# Recognition of a DUF6894 domain by an antibody Fv

The target was the DUF6894 domain-containing protein of Mesorhizobium alhagi.

Target sequence: MPRYFYDLESNGQIVLDKEGLDLAGIDAARDEAIDALTTMFPELVADTDRRALAANVRGETGSLLFKVFLTIEVIRAH

Starting Fv, numbered sequentially along each chain: VH: QVQLKESGPGLVAPSQSLSITCTVSGLLFAFYTWNWVRQPPGKGLEWLGMIQPFGNTAYNSTLKSRLSISKDNSKSQIFLKMNSLQTIDDARYYCVRLGNSPNDPSYWGQGTLVTVSA VL: QAVVTQESALTTSPGETVTLTCRSSTGAVTTRHLVNWVQEKPDHLFTGLIGATSNRFPGVPARFSGSLIGDKAALTITGAQTEDEAIYFCALYNINSLVFGGGTKLTVL

Computed backbone of the complex, before any changes:
Amino acid sequence: MPRYFYDLESNGQIVLDKEGLDLAGIDAARDEAIDALTTMFPELVADTDRRALAANVRGETGSLLFKVFLTIEVIRAH
Amino acid sequence: QVQLKESGPGLVAPSQSLSITCTVSGLLFAFYTWNWVRQPPGKGLEWLGMIQPFGNTAYNSTLKSRLSISKDNSKSQIFLKMNSLQTIDDARYYCVRLGNSPNDPSYWGQGTLVTVSA
Amino acid sequence: QAVVTQESALTTSPGETVTLTCRSSTGAVTTRHLVNWVQEKPDHLFTGLIGATSNRFPGVPARFSGSLIGDKAALTITGAQTEDEAIYFCALYNINSLVFGGGTKLTVL
């Protein structure tokens, strides 16, 4: 099974994943990134109009395969 | 498939420090807030502190001066250090993820018993 | 710091509906408290039931439900069973803190 690495990014901070997960393929890797990001959202500090997280998913070679963003923005009507 | 395993000293002499390690497997460790909780014999649960994904910590205010929580994302480990133990610190110590959704359920370690004795 | 209060003990019978409550000393319990419910059975067996007020975790029987009732969080067991005899804790999250209630011993006779 391929191994995928999930770097966590928010507001310019990056936490590198050195362990990784073995998953069935790239669709499973995308779904895992989505699930992990949505897990974080209820516990985020929410005192701004924009909150954003990213999972940067890398393959076994270390190359970036894709990114998943989770963003909430408050857009004020005027 | 998710496992939380606490490893601690069992017995600690009075006035000494406690160090407990929680090893996590089966999920993307760095994405989660991790909690330390204890239960003294015959008593309820007491939250000790937490560590958030980017390393920020928070502590039970009554214990804060004696506690330090850290983690190593590369080993999927959370560490609890507690100073100046006395017999009132006898308890089973747990690492815990308190979940928020069906895709993020709660996980409890089995706990490690800590006894403070001369 | 907040004190979270639960009934110390409740008794019910098989088939009955029972509601356990969780109150905060600092004011009304809201969805931002991410109320968690956990069950303790003998030999220190802790099982998560509900998170974020009302979200039942996988494998938890449908008879367990979480809600807000007035200013309190509530765990309702609709059709209690003898295996539901346990101690139930609630936990209230605030930014940078977490507080457990004292626990409710539920007896099913």

All structures and outcomes here came from computational prediction, and none was measured in an assay.

## CDR-H1 and CDR-L3

Variant VH L28D had far lower predicted affinity than the starting Fv, which served as the working design. VH Leu28, in CDR-H1, had packed against target Tyr6, Leu21 and Glu32. With aspartate there, the complex could not be modelled reliably. A short carboxylate probably suited neither the nonpolar surfaces of the first two nor the negative charge of the third.

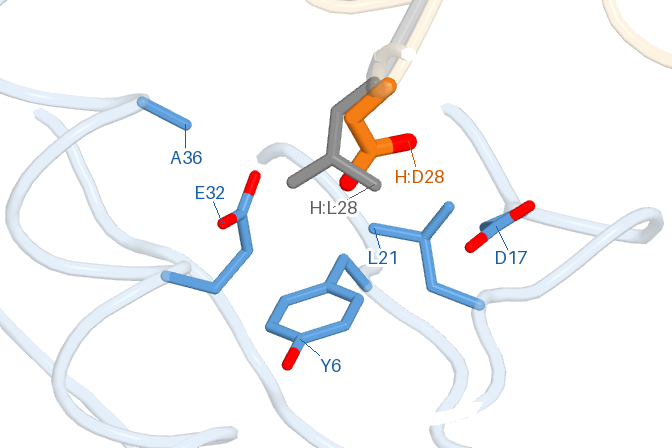
VH L28D overlaid on the earlier pose near target Tyr6, Leu21 and Glu32, with the old side chain gray, the new one orange and target residues blue. In every panel, a dashed line is a polar contact in that particular model; a bond that most other predictions lack is treated as absent in the text.

Under VL Y93E, predicted binding was worse. VL Tyr93, in CDR-L3, had only grazed target Glu43, and the glutamate variant yielded no dependable pose. Repulsion between the two carboxylates was a plausible cause, so this replacement too was set aside.

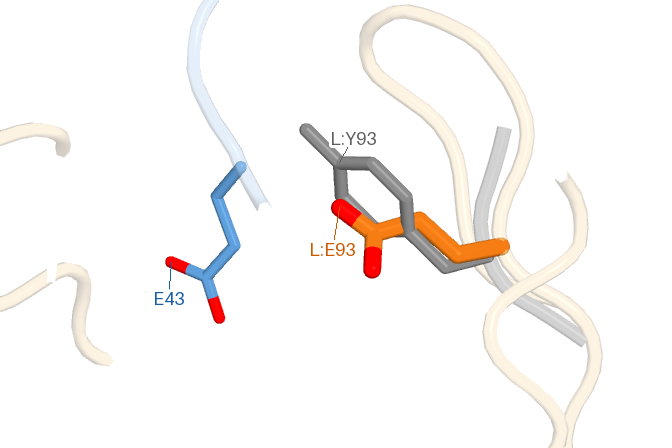
VL Y93E overlaid on the earlier pose beside target Glu43.

The computed verdict on VH F31G with VH N103D was strongly detrimental. VH Phe31 had lain between strand residues Tyr6, Leu8 and Ala55 and helix residues Ala36, Leu37 and Met40 of the target, while VH Asn103, in CDR-H3, had skirted target Asp35. No trustworthy complex emerged. Glycine presumably left a hydrophobic pocket empty, but the new aspartate may also have been repelled, and the effects could not be separated.

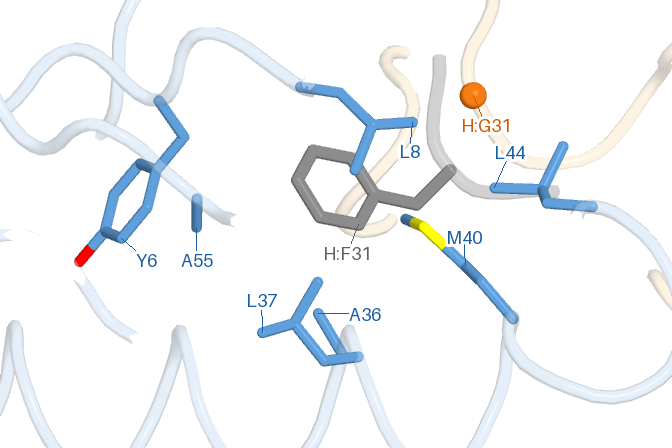
VH F31G among target Tyr6, Leu8, Ala36, Leu37, Met40 and Ala55.

## The pocket and its CDR-H2 rim

The variant combining VH F54D and VL Y93F fell below the working design in predicted affinity. VH Phe54, in CDR-H2, had covered target Leu8, Ser10, Gln13 and Val15, whereas aspartate merely brushed target Asn11. VL Phe93 lay more closely against target Glu43 than the tyrosine had. Lost packing at VH position 54 seemed the likelier explanation, although neither replacement was tested alone.

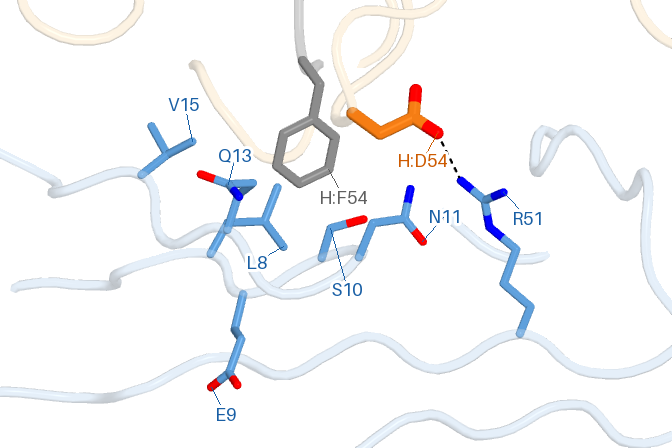
VH F54D near target Leu8, Ser10, Asn11, Gln13 and Val15.

With VH F31Y and VH D104E together, modelled binding was better, and this variant became the working design. VH Tyr31 kept the phenylalanine's packing and added hydrogen bonds to the backbone of target Tyr6 and Asp7. Its hydroxyl thus found polar partners beside a nonpolar pocket, which could offset the cost of burying it.

In CDR-H3, VH Asp104 had rested on target Thr39; the longer glutamate lay against target Asp35 and near target Glu32, both of like charge. Elsewhere, VH Phe54 traded target Gln13 and Val15 for Met40 and Leu53, and VH Ser76 lost its hydrogen bond to target Glu19. The chemistry pointed to the tyrosine as the source of the gain, but no variant isolated it.

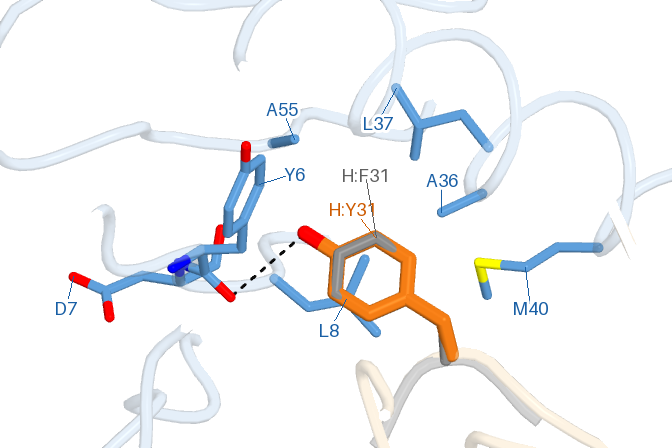
VH F31Y with target Tyr6, Asp7, Leu8, Ala36, Leu37, Met40 and Ala55.

The VH F54Y variant was predicted to be detrimental. In the working design, VH Phe54 touched target Leu8, Ser10, Met40, Leu44 and Leu53. Tyrosine kept only Ser10 and Leu53 and formed no hydrogen bond. An added hydroxyl evidently found no partner here and may have drawn the ring away from the hydrophobic surface.

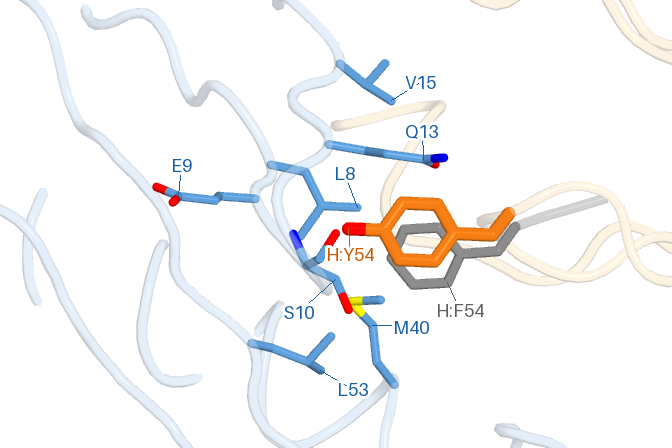
VH F54Y near target Leu8, Ser10, Met40 and Leu53.

## Around target Glu43 and the interface margins

Variant VH T33I showed lower computed affinity than the working design. VH Thr33, in CDR-H1, had hydrogen-bonded to target Glu43, while isoleucine, which lacks a hydroxyl, made no consistent contact. VH Gln52 also lost its bond to the backbone of that glutamate, and VH Tyr32 and Phe54 parted from target Thr39 and Met40, respectively. New packing of VL Leu34 on target Pro42 apparently did not compensate.

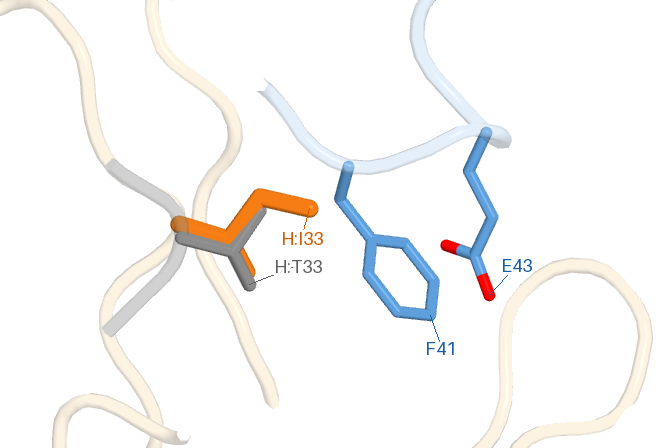
VH T33I near target Phe41 and Glu43.

Under VL L98A, predicted binding was essentially unaffected. Neither leucine nor alanine at this CDR-L3 position touched the target consistently, which probably explained why shortening the side chain mattered so little. The working design kept its leucine.

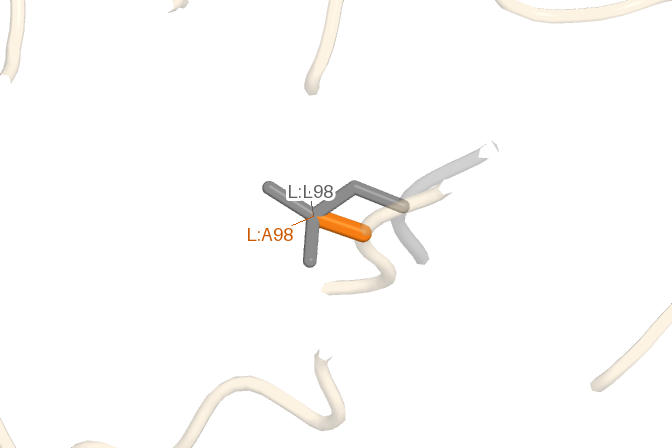
VL L98A, with no target residue close enough to be drawn.

VH L28D, now made in the design carrying VH Tyr31 and Glu104, was judged strongly detrimental by the prediction. The leucine had been resting on target Tyr6 and Leu21, and aspartate again left the pose unresolved. The need for a nonpolar side chain here appeared to persist in the new background.

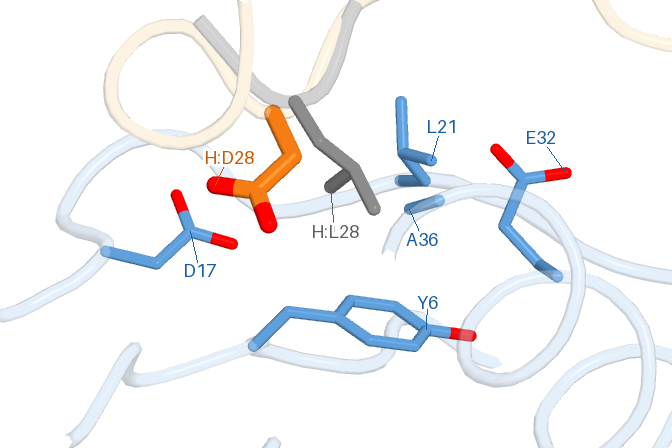
VH L28D overlaid on the earlier pose near target Tyr6, Asp17, Leu21 and Glu32.

## The hydrophobic face around target Met40

Variant VH F54L had higher predicted affinity and became the working design. Leucine kept the phenylalanine's contacts with target Met40 and Leu44 but gave up Leu8, Ser10 and Leu53, so the extent of contact did not explain the gain. A compact, flexible hydrocarbon may have fitted better than a ring, while avoiding the polarity of aspartate or tyrosine.

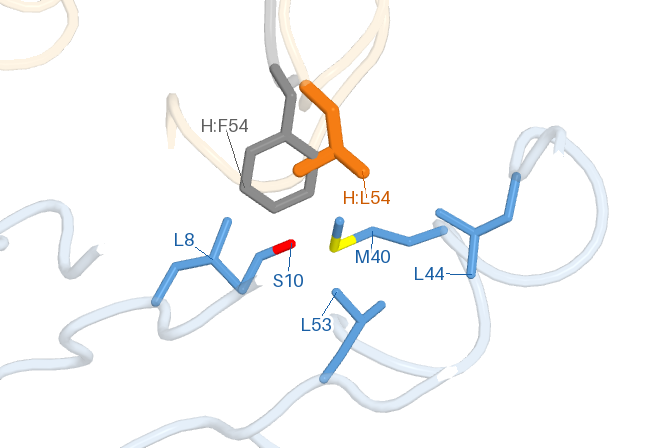
VH F54L among target Leu8, Ser10, Met40, Leu44 and Leu53.

Under VH Y31W with VH T33S, computed binding was far worse. VH Tyr31 had filled the pocket and bonded to the target backbone, and VH Thr33 had bonded to target Glu43; the variant had no credible placement. Serine retains a hydroxyl, whereas tryptophan adds bulk and removes the phenolic group. That made tryptophan the stronger suspect, though the pairing left the matter open.

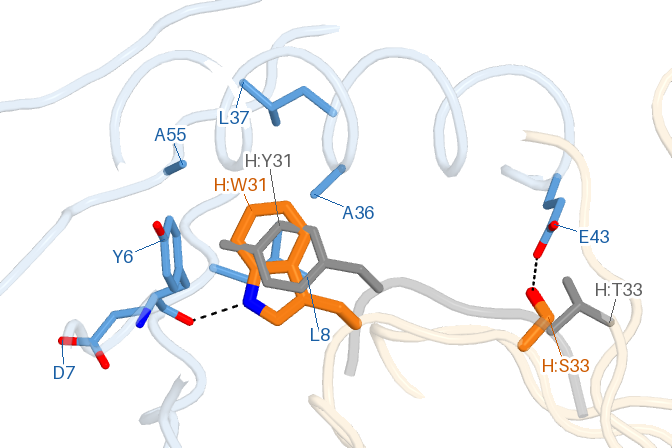
VH Y31W and VH T33S with target Tyr6, Asp7, Leu8, Ala36, Leu37, Glu43 and Ala55.

The modelled verdict on VH P53W was strongly detrimental. VH Pro53 had sat against target Met40, and the tryptophan variant could not be positioned with confidence. The indole may have been too large, or CDR-H2 may have depended on proline's rigidity for its shape.

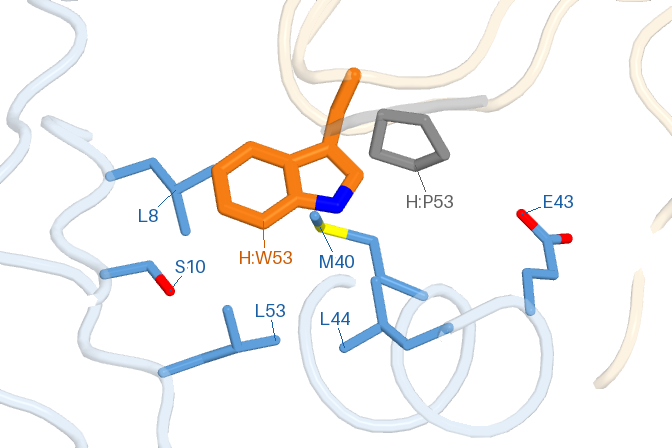
VH P53W near target Leu8, Met40, Glu43 and Leu53.

## CDR-H1 along the target's strands and loop

Variant VH A30Y was far below the working design in predicted affinity. VH Ala30 had lightly touched target strand residues Leu8 and Val15, and tyrosine gave no reliable model of the complex. The slight contact of a methyl group did not necessarily mean that there was room for a ring.

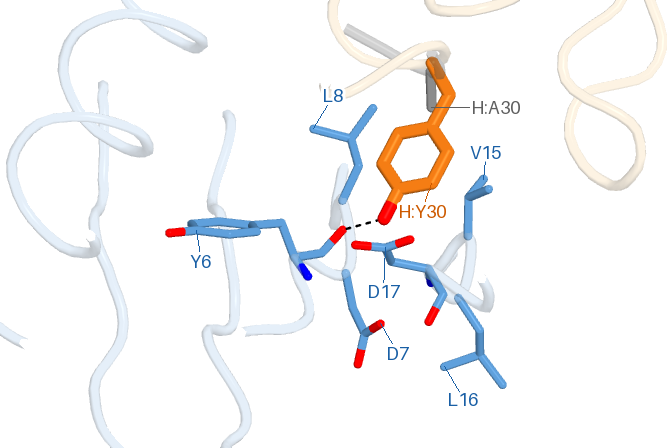
VH A30Y near target Tyr6, Leu8, Val15 and Asp17.

Under VH L27S, predicted binding was better, and the replacement was carried forward. Leucine and serine alike only skimmed target loop residues Glu19 and Leu21, so local contacts offered no explanation. Elsewhere, VH Tyr32, Leu54 and Asn56 gained packing on target Ala36, Leu53 and Glu43, respectively, while VH Leu28 left target Glu32. A small polar residue may have let CDR-H1 settle differently.

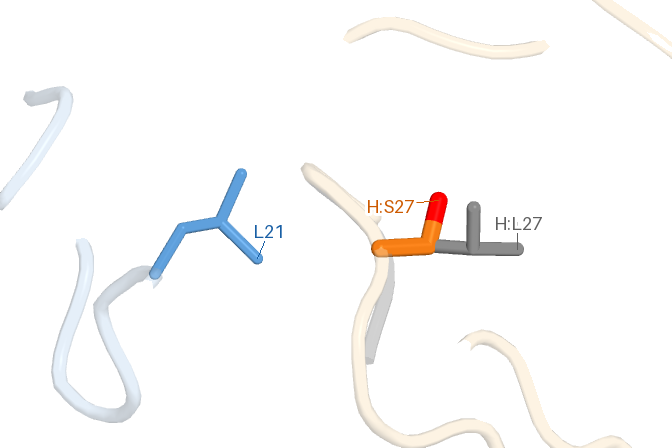
VH L27S beside target Leu21.

VH A30Y, made in the design carrying VH Ser27, received a strongly detrimental computed verdict. This time a pose was obtained, and tyrosine packed on target Leu8 and Val15, which alanine had scarcely reached. VH Leu28 and Glu104 also gained packing on target Glu32 and Asp35, respectively, but VH Leu54 lost target Leu53. These contacts did not account for so large a decline; strain from accommodating the ring was one possibility.

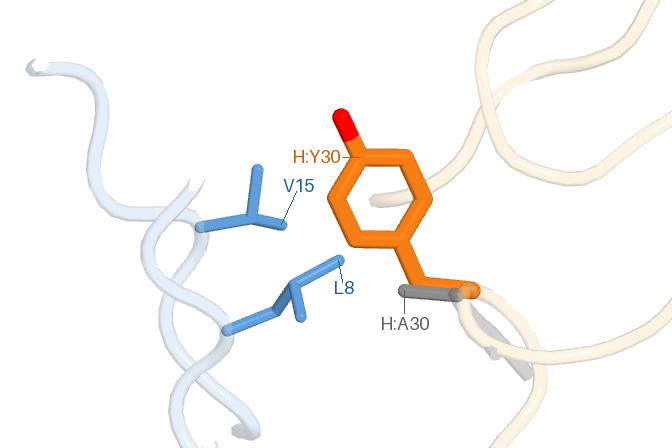
VH A30Y with target Leu8 and Val15.

Variant VH L28F had much lower modelled affinity than the working design. Leucine had packed on target Tyr6 and Leu21; phenylalanine kept Tyr6 but exchanged Leu21 for helix residues Glu32 and Ala36. The VH Gly26 backbone lost its hydrogen bond to target Glu19, and VH Tyr32 left target Ala36. A new bond from VH Ser27 to target Asp17 and packing of VH Ala30 on target Val15 evidently did not make up for this. Together with the aspartate variants, the result suggested that this site required both nonpolar character and a leucine-like shape.

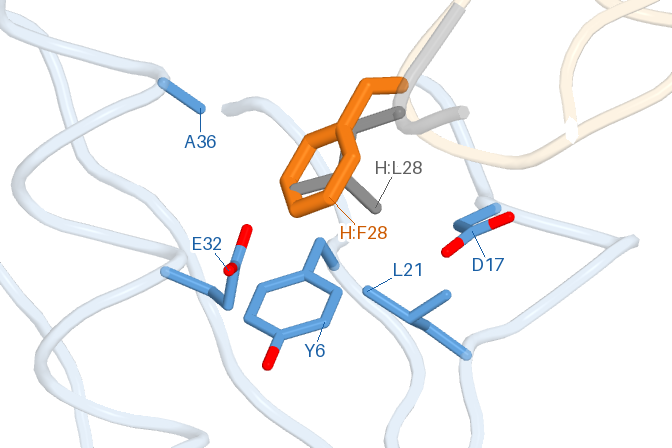
VH L28F among target Tyr6, Leu21, Glu32 and Ala36.

Under VH Y31M with VH E104M, predicted binding was far worse. VH Tyr31 had packed in the pocket, bonded to the backbone of target Tyr6 and Asp7, and reached target Thr39 through its own backbone. VH Glu104 had lain near the like charges of target Glu32 and Asp35. The variant produced no convincing pose. Any relief of repulsion was probably outweighed by the loss of the ring and its hydroxyl, although neither replacement was examined alone.

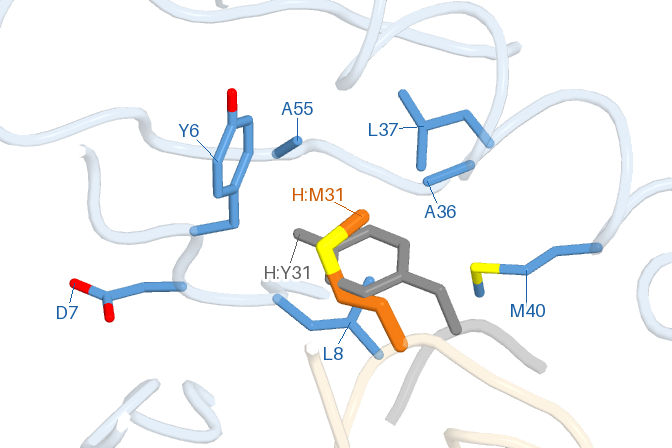
VH Y31M with target Tyr6, Asp7, Leu8, Ala36, Met40 and Ala55.

## The interface as a whole

The best design carried VH L27S, F31Y, F54L and D104E, with VL unchanged. It was predicted to bind far better than the starting Fv, and its interface was modelled with confidence.

Final Fv: VH: QVQLKESGPGLVAPSQSLSITCTVSGSLFAYYTWNWVRQPPGKGLEWLGMIQPLGNTAYNSTLKSRLSISKDNSKSQIFLKMNSLQTIDDARYYCVRLGNSPNEPSYWGQGTLVTVSA VL: QAVVTQESALTTSPGETVTLTCRSSTGAVTTRHLVNWVQEKPDHLFTGLIGATSNRFPGVPARFSGSLIGDKAALTITGAQTEDEAIYFCALYNINSLVFGGGTKLTVL

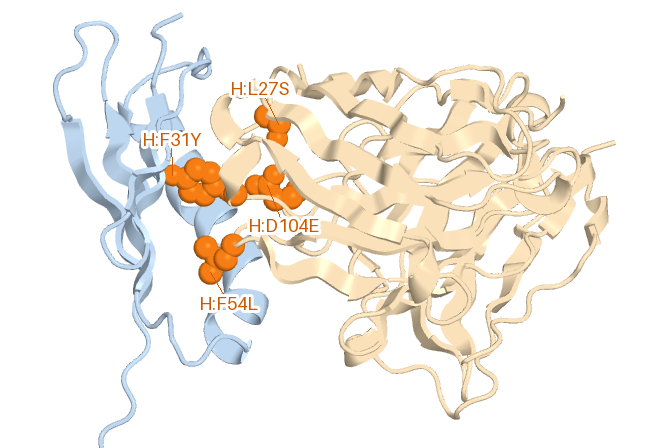
The whole final complex, with the target pale blue, the binder pale orange and side chains that differ from the start as orange spheres.

The predictions favored an interface carried by CDR-H1 and CDR-H2. At its center, VH Tyr31 placed a ring between the target's strands and helix and a hydroxyl against the backbone of target Tyr6 and Asp7. Variants with glycine, methionine or tryptophan there all fared far worse in the models, though each carried a second replacement. On either side, the predictions favored leucine: at VH position 28 against target Tyr6 and Leu21, and at VH position 54 against target Met40 and Leu53.

They also favored serine at VH position 27, alanine at 30 and proline at 53. Around target Glu43 they favored hydrogen-bonding groups: VH Asn56 bonded to it in the final model, and VH Thr33 was preferred to isoleucine, although its own bond was no longer evident by then.

The models disfavored aromatic bulk at VH positions 28, 30 and 53, tyrosine at VH position 54, and carboxylates at VH position 28 and VL position 93. VH Glu104 was retained beside the acidic helix, but was never shown to help by itself.